The site on this PepSY domain-containing protein from Xanthomonadaceae sets a mixed chemical problem: a binder has to cover a helix bearing exposed methionine and valine, satisfy the polar groups of a neighboring strand, and accommodate charges of both signs around the rim. Structures and outcomes here are all computed, so each verdict reflects a modelled interface and has not been tested at the bench.

Target sequence: MRRWILATSLALSACAAHADGLQNKWRLEISGNAESAGQIVVQVAPEKGEPIRATTQVAAGRAENAVARDIGTALQMVASNRYSVEVDDGEDVLVKKREGERDFAVTVIENTVQGVRVDIDAE

Starting design, an 82-residue minibinder: SREELIKLINSKIKDIIHMFEQFINFFLKILEEAEEEEEGGGDEDEYEFYDRLASLFLQFSVNMSQQIIESIEQIIKKILQQ

Predicted complex (target, then binder):
């Protein structure tokens, strides 16, 4: 009986560790200028519920701060009342959950824009 | 059931309406910021204004088109699951 309680506690701790990919806010760091036209697809996926995808069209020659602004615009259109999105420091896009929403993950599903990198940090 | 289908359709219409609301809010914000910058003057403000508008329309067109296509696909799948 008591030995099983300890094993259960360890399992719960391991499950909590696997939730590290979900946060209440994420930062997308955009670097590099667009050397080609293309698109960047960002997915915002809550723990439960339908994920949201934002598609950003980028023209060749677009500077990194303009790409960040474009990504912020696309995300704000699809975010609905669940997330707030802002461009921070000119090249960063900050995504925060609104009150009452679950923690979420952000991933770059597609990036066909040569020269542009999108790095995702938990803040 | 018909009730589940109606709920799905209403949900997708709400999503589409929200995207229009975001588009309008951004458009108004760009206009407001351009009016404030015009008081300060400068040719750089004109290019930034058109750049922001061009990007807004482009991103709206792509994401709205995808939202509509995905909504239609989900509705068709719901009908076929009868």
């Amino acid at each position: 009986m008591r030995r099983w309680i300890l094993a259960t506690s360890l399992a719960l701790s391991a499950c909590a560790a696997h939730a590290d990919g979900l946060q209440n806010k994420w930062r997308l760091e955009i670097s590099g200028n667009a050397e080609s036209a293309g698109q960047i697809v960002v997915q915002v996926a809550p723990e439960k519920g339908e994920p949201i995808r934002a598609t950003t069209q980028v023209a060749a020659g677009r500077a990194e701060n303009a790409v960040a602004r474009d990504i912020g615009t696309a995300l704000q259109m699809v975010a609905s009342n669940r997330y707030s999105v802002e461009v921070d420091d000119g090249e960063d896009v900050l995504v925060k959950k609104r009150e009452g929403e679950r923690d979420f993950a952000v991933t770059v599903i597609e990036n066909t824009v040569q020269g542009v990198r999108v790095d995702i940090d938990a803040e | 059931s018909r009730e589940e289908l109606i709920k799905l359709i209403n949900s997708k219409i709400k999503d589409i309406i929200h995207m229009f609301e975001q588009f309008i809010n951004f458009f108004l914000k760009i206009l407001e910021e351009a009016e404030e910058e015009e008081e300060g003057g400068g040719d750089e403000d004109e290019y930034e204004f058109y750049d922001r508008l061009a990007s807004l329309f482009l991103q709206f067109s792509v994401n709205m088109s995808q939202q509509i296509i995905e909504s239609i696909e989900q509705i068709i799948k719901k009908i076929l699951q009868q």

The binder meets the target with two helices. Helix 1 rests against target Q76 and M77, while helix 2 spans the target's helix and the strand around its T55. Every substitution below is in the binder, and each step is compared with the running best, initially the starting design.

Step 1, Q22M with N63S, is predicted to weaken binding. On helix 1, M22 trades glutamine's contact with target M77 for target Q76 and S80. On helix 2, N63 hydrogen-bonds to the backbone of target T55 and packs against target V78, whereas serine, probably too short for that job, only meets target M77. The salt bridge from binder K12 to target E50 also goes.

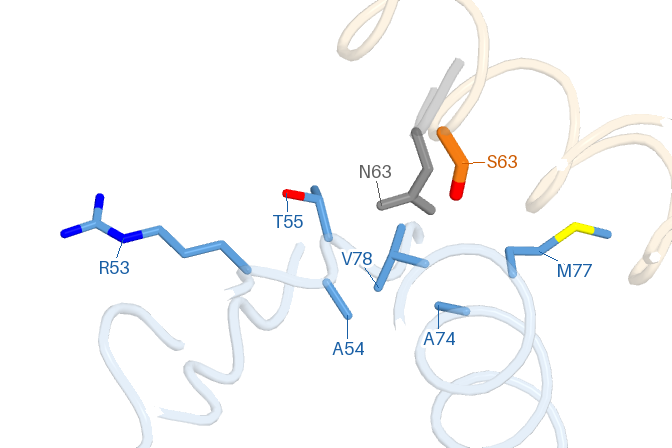
N63S near target T55, M77 and V78, with the old side chain gray, the new one orange and target residues blue. In every panel, a dashed line is a polar contact in that particular model; a bond that most other predictions lack is treated as absent in the text.

In step 2, Q59Y and F60Y weaken predicted binding sharply. Q59 normally lies against target T56, T73 and A74 and bonds to the backbone of target Q57, while F60 covers target M77. The variant cannot be placed reliably, so crowding by the tyrosines is only a guess.

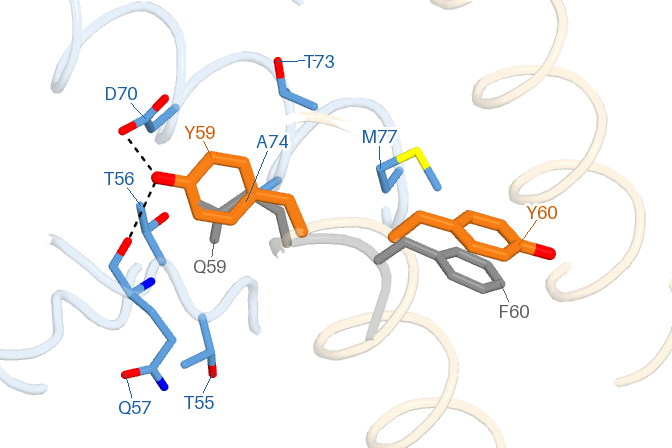
Q59Y and F60Y with target T56, Q57, T73, A74 and M77.

Step 3 pairs L58Y with Q59S, and binding is predicted to weaken. Tyrosine leans on target Q57 as leucine does, but S59 only grazes the target and loses the backbone bond, suggesting that reach matters here. Binder D51 also loses its salt bridge to target R69.

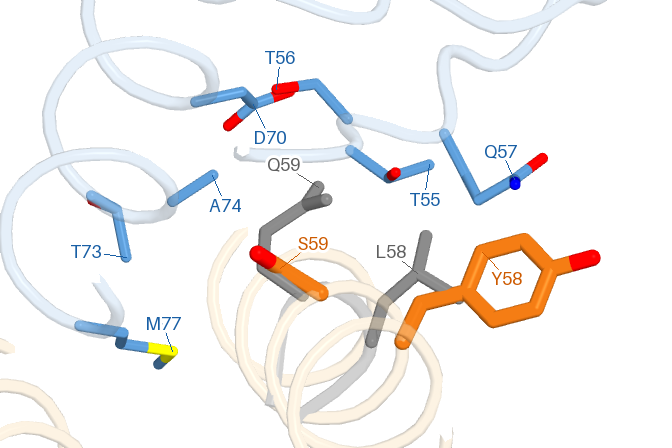
Q59S and L58Y beside target T56, Q57, T73 and A74.

Step 4, H18N with M19I, is predicted to strengthen binding. Both original helix 1 residues make only glancing contact. N18 hydrogen-bonds to target S80 and the backbone of target M77, I19 packs against target M77 and V78, and binder Q22 gains a bond to target S80. A compact amide seems suited to the polar end of the target helix, and a branched hydrocarbon to its greasy face. The pair is carried into the running best.

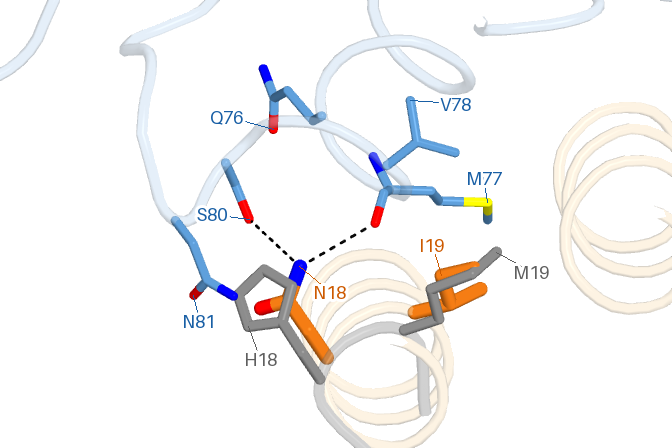
H18N and M19I near target M77, V78, S80 and N81.

With E48M and Q74K in step 5, predicted binding falls steeply. M48 finds target R69, and K74 turns a hydrogen bond with target E50 into a salt bridge. However, binder K12 loses that same glutamate, and binder N18 and I19 lose their hold on target M77, which may outweigh the gains.

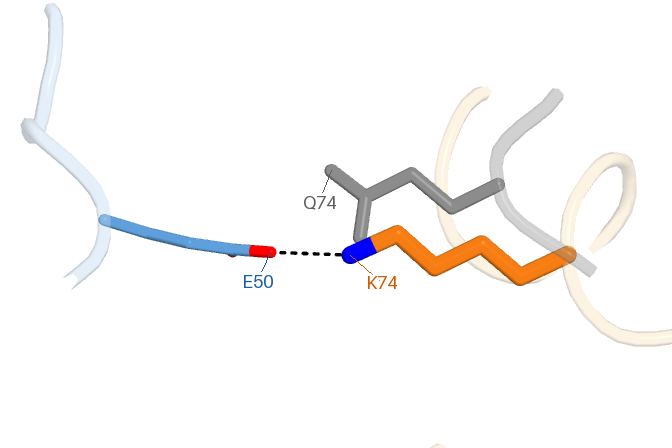
Q74K beside target E50.

Step 6 combines S55V and N63Q, which are predicted to weaken binding greatly. Valine cannot replace serine's hydrogen bond to target D70, and glutamine may be too long for the backbone bond to target T55. With no dependable model of this complex, neither idea can be checked.

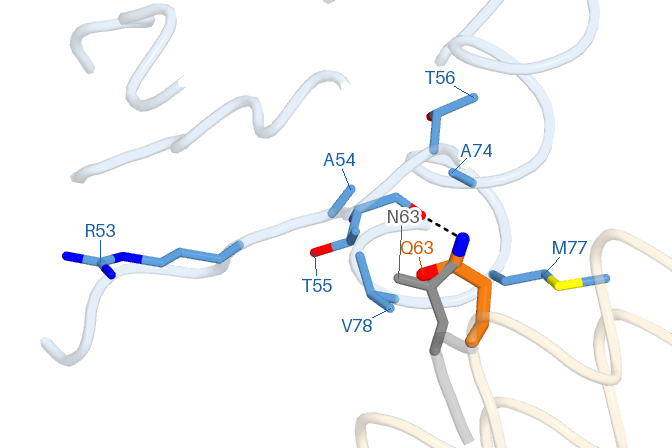
N63Q among target A54, T55, T56 and V78.

L56P and F60W, in step 7, bring a large predicted weakening. P56 contacts target T73 and W60 still covers target M77, but binder N18 and Q22 lose their bonds to target M77 and S80, respectively. Proline within helix 2 could distort the scaffold, though the bulkier tryptophan may contribute.

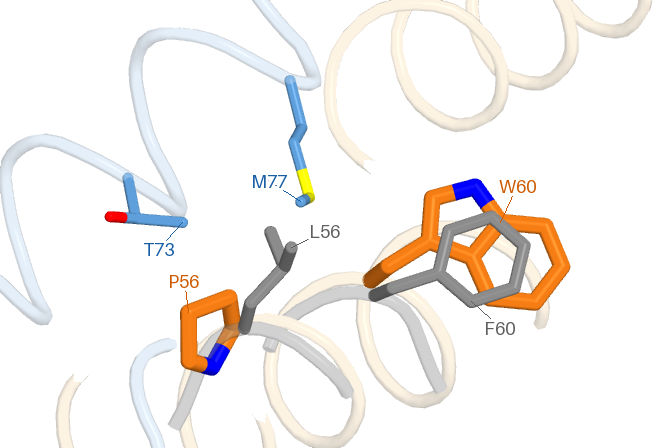
L56P and F60W with target T73 and M77.

Step 8 tries K12A and F60L, and the prediction is weaker binding. Alanine gives up the salt bridge to target E50, and leucine scarcely reaches target M77, which the phenyl ring covers. Either loss could be responsible.

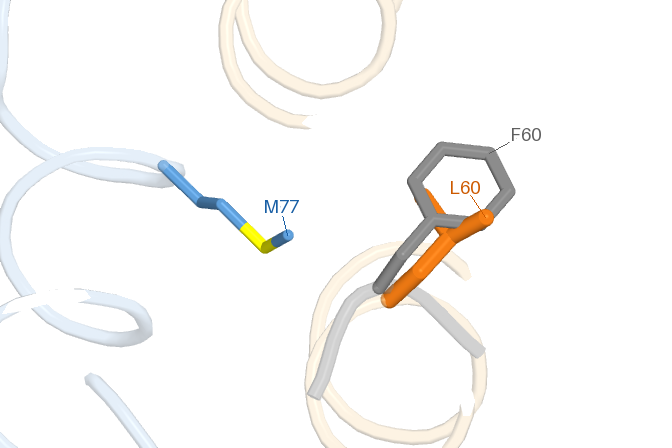
F60L next to target M77.

In step 9, K12L with D51S is predicted to weaken binding severely, leaving no credible bound arrangement. The pair removes the charges that meet target E50 at one end of the site and target R62 and R69 at the other, plausibly loosening both anchors.

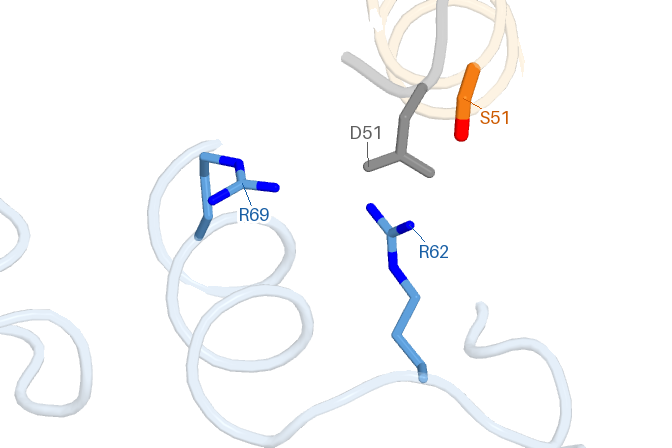
D51S facing target R62 and R69.

Step 10, K12L with Q22Y, also weakens predicted binding, though less. L12 makes no lasting contact. Y22 bonds to target Q76 instead of S80, while binder N18 and F23 lose contacts with target M77, as if the ring displaces helix 1. Since K12L is shared with step 9, D51S looks the likelier cause of that larger loss.

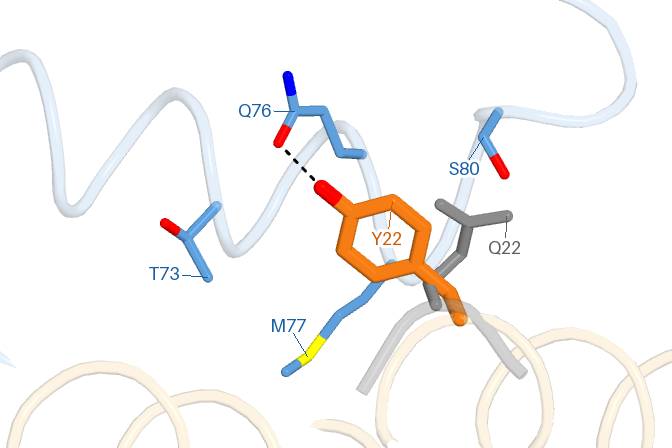
Q22Y near target Q76, M77 and S80.

For step 11, N18S and F60L are predicted to weaken binding. S18 keeps the bond to target S80 but lacks the one to the backbone of target M77, and binder Q22 lets go of target S80. L60 does pack against target M77 this time, so the thinner polar network may be part of the cost.

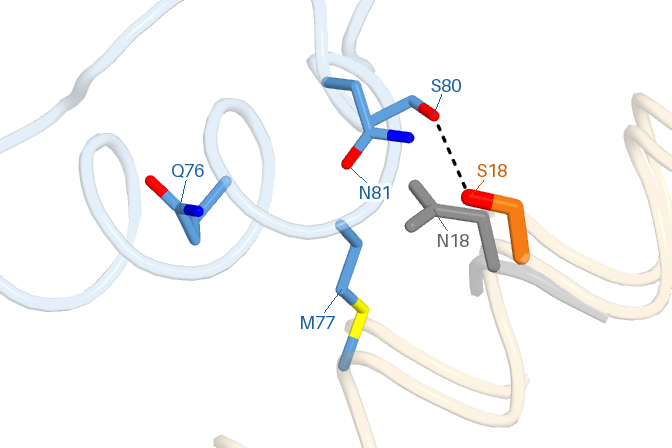
N18S with target M77, S80 and N81.

Step 12 introduces Q22L and E48Q, and much weaker binding is predicted. Leucine still touches target M77 but cannot hydrogen-bond to target S80, and binder N18 and F23 again lose contacts with target M77. Neither E48 nor Q48 holds a steady contact, so the visible damage centers on position 22, although the change in charge could matter.

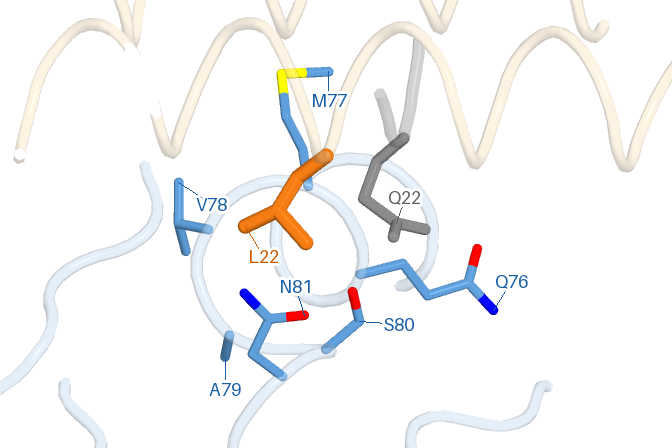
Q22L beside target M77, A79 and S80.

F23V and F26Q, in step 13, leave predicted binding about level and are not kept. V23 still packs against target M77. Q26 gives up target Q76 but bonds to the backbone of target T73, while binder N18 loses its backbone bond. Neither helix 1 position appears to need an aromatic ring.

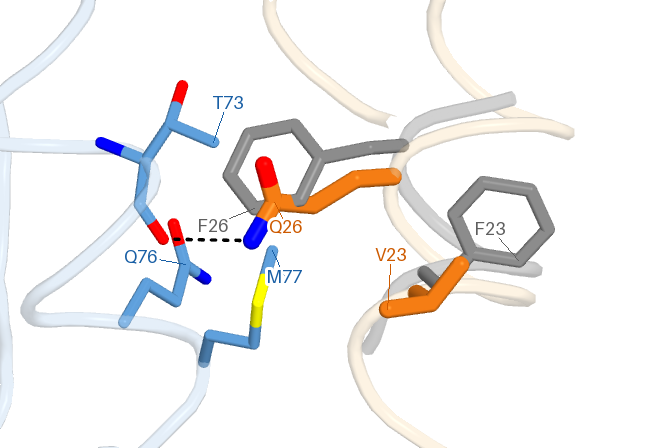
F26Q and F23V near target T73, Q76 and M77.

Step 14, E48H with N63F, is predicted to weaken binding substantially. H48 only brushes target R69. F63 retains contact with target V78, but its ring cannot bond to the backbone of target T55. Binder K12, N18 and I19 lose contacts too, suggesting a wider shift.

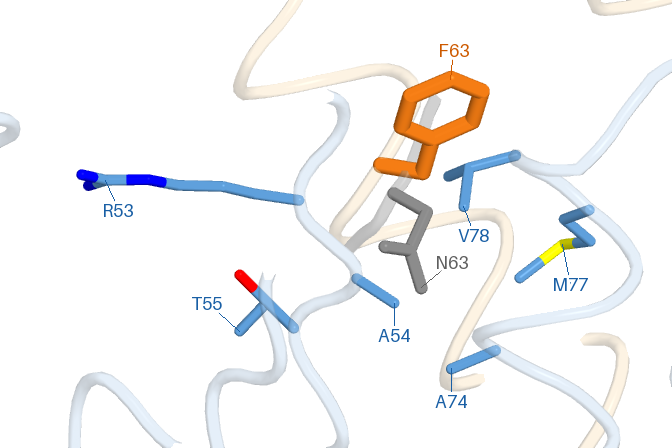
N63F among target T55, M77 and V78.

Predicted binding drops heavily in step 15, with L56Y and Q59N. Y56 presses on target T73 and M77, which leucine only skims, while binder I19, F23 and F26 lose packing on that patch; the ring may be taking their room. N59 keeps the backbone bond to target Q57 but loses the packing against target T56 and T73.

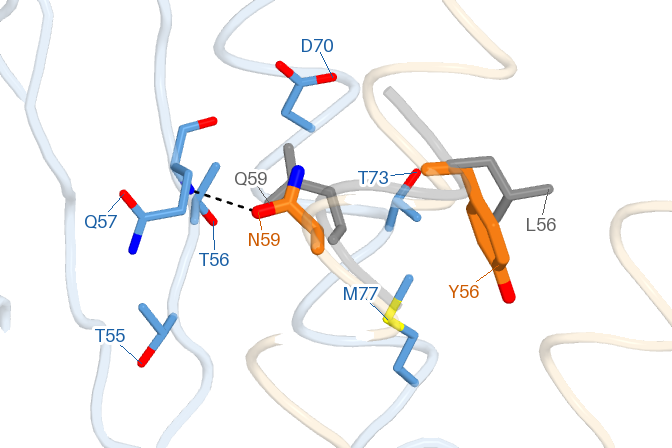
Q59N and L56Y with target T56, Q57, T73 and M77.

Step 16 joins I19K to D51F, with a large predicted weakening and no trustworthy placement of the binder. Lysine would bring charge to the nonpolar target M77 and V78, and phenylalanine would leave target R62 and R69 without their acidic partner. Either could be costly.

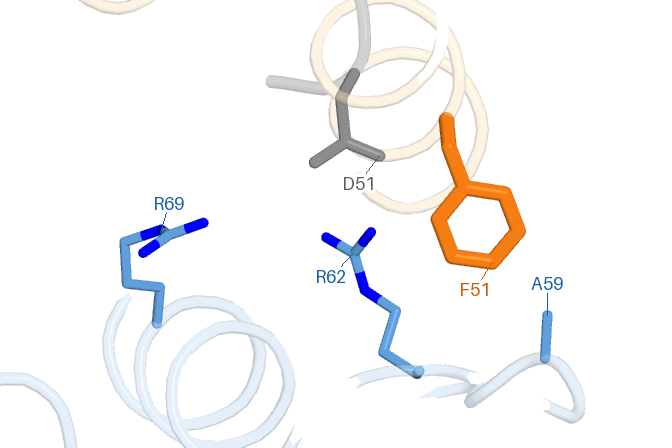
D51F near target R62 and R69.

In step 17, E48D and L56W are predicted to weaken binding considerably. D48 gains a salt bridge to target R69 and W56 packs against target T73 and M77, yet binder K12, N18 and I19 lose contacts. As with tyrosine, a large ring at position 56 seems to gain contact at helix 1's expense.

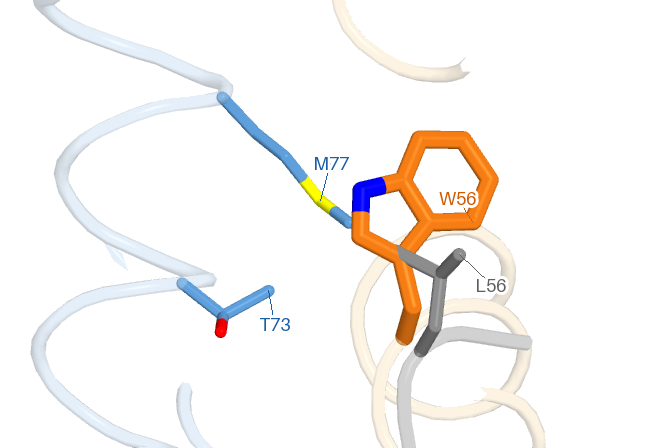
L56W against target T73 and M77.

Step 18, Q22N with F26M, is predicted to strengthen binding. In place of glutamine's bond to target S80, N22 bonds to the backbone of target Q76, M77 and A79, apparently capping the end of the target helix. Flexible M26 keeps target T73 and Q76 and adds M77, while binder N18 moves its backbone bond to target A79. Both substitutions join the running best, and their separate shares are unknown.

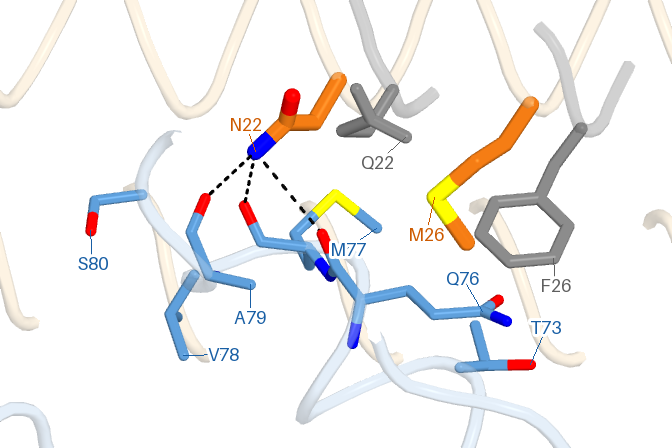
Q22N and F26M with target T73, Q76, M77 and A79.

Step 19, L28N with Q74K, leaves predicted binding essentially unchanged and is not kept. Position 28 has no steady target contact either way. K74 forms a salt bridge with target E50, while binder M26 loses target T73. This casts suspicion on E48M in step 5, although the background differs.

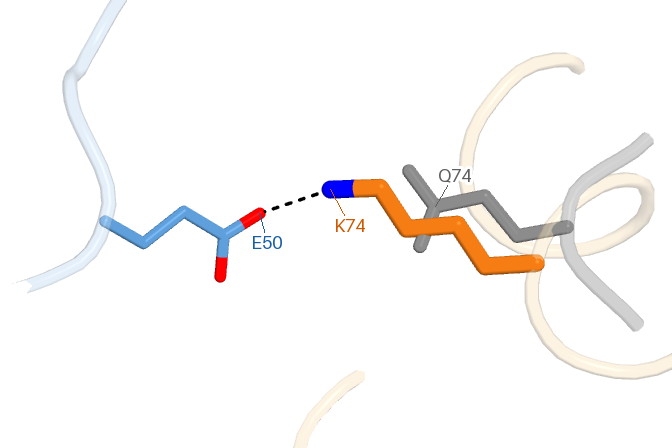
Q74K and target E50.

The best design overall comes from step 18 and carries H18N, M19I, Q22N and F26M. It is predicted to bind far more strongly than the starting design, with a confidently modelled interface.

Final sequence: SREELIKLINSKIKDIINIFENFINMFLKILEEAEEEEEGGGDEDEYEFYDRLASLFLQFSVNMSQQIIESIEQIIKKILQQ

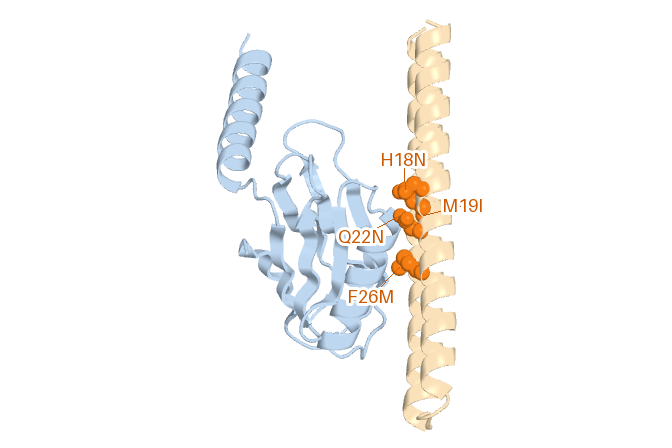
The final complex, with the target pale blue, the binder pale orange and side chains that differ from the start as orange spheres.

The predictions favor a binder that surrounds target M77 with nonpolar side chains: isoleucine at 19, methionine at 26, phenylalanine at 60, and phenylalanine or perhaps valine at 23. Beside these, they favor asparagines at binder 18 and 22 to meet the backbone at the end of the target helix. Along helix 2, they favor keeping Q59 and N63 for the backbone of the target strand, S55 for target D70, and D51 for target R62 and R69, with K12 on helix 1 pairing with target E50.

Since substitutions came in pairs, the cautions are inferences. The predictions argue against proline or large rings at binder 56, bulky or greasy residues at 22, changes in amide length at 59 and 63, and removing the charges at 12 and 51. Every variant at 48 also fared poorly, for reasons the contacts do not settle. Extra contacts appear to offer little when they pull helix 1 away from target M77.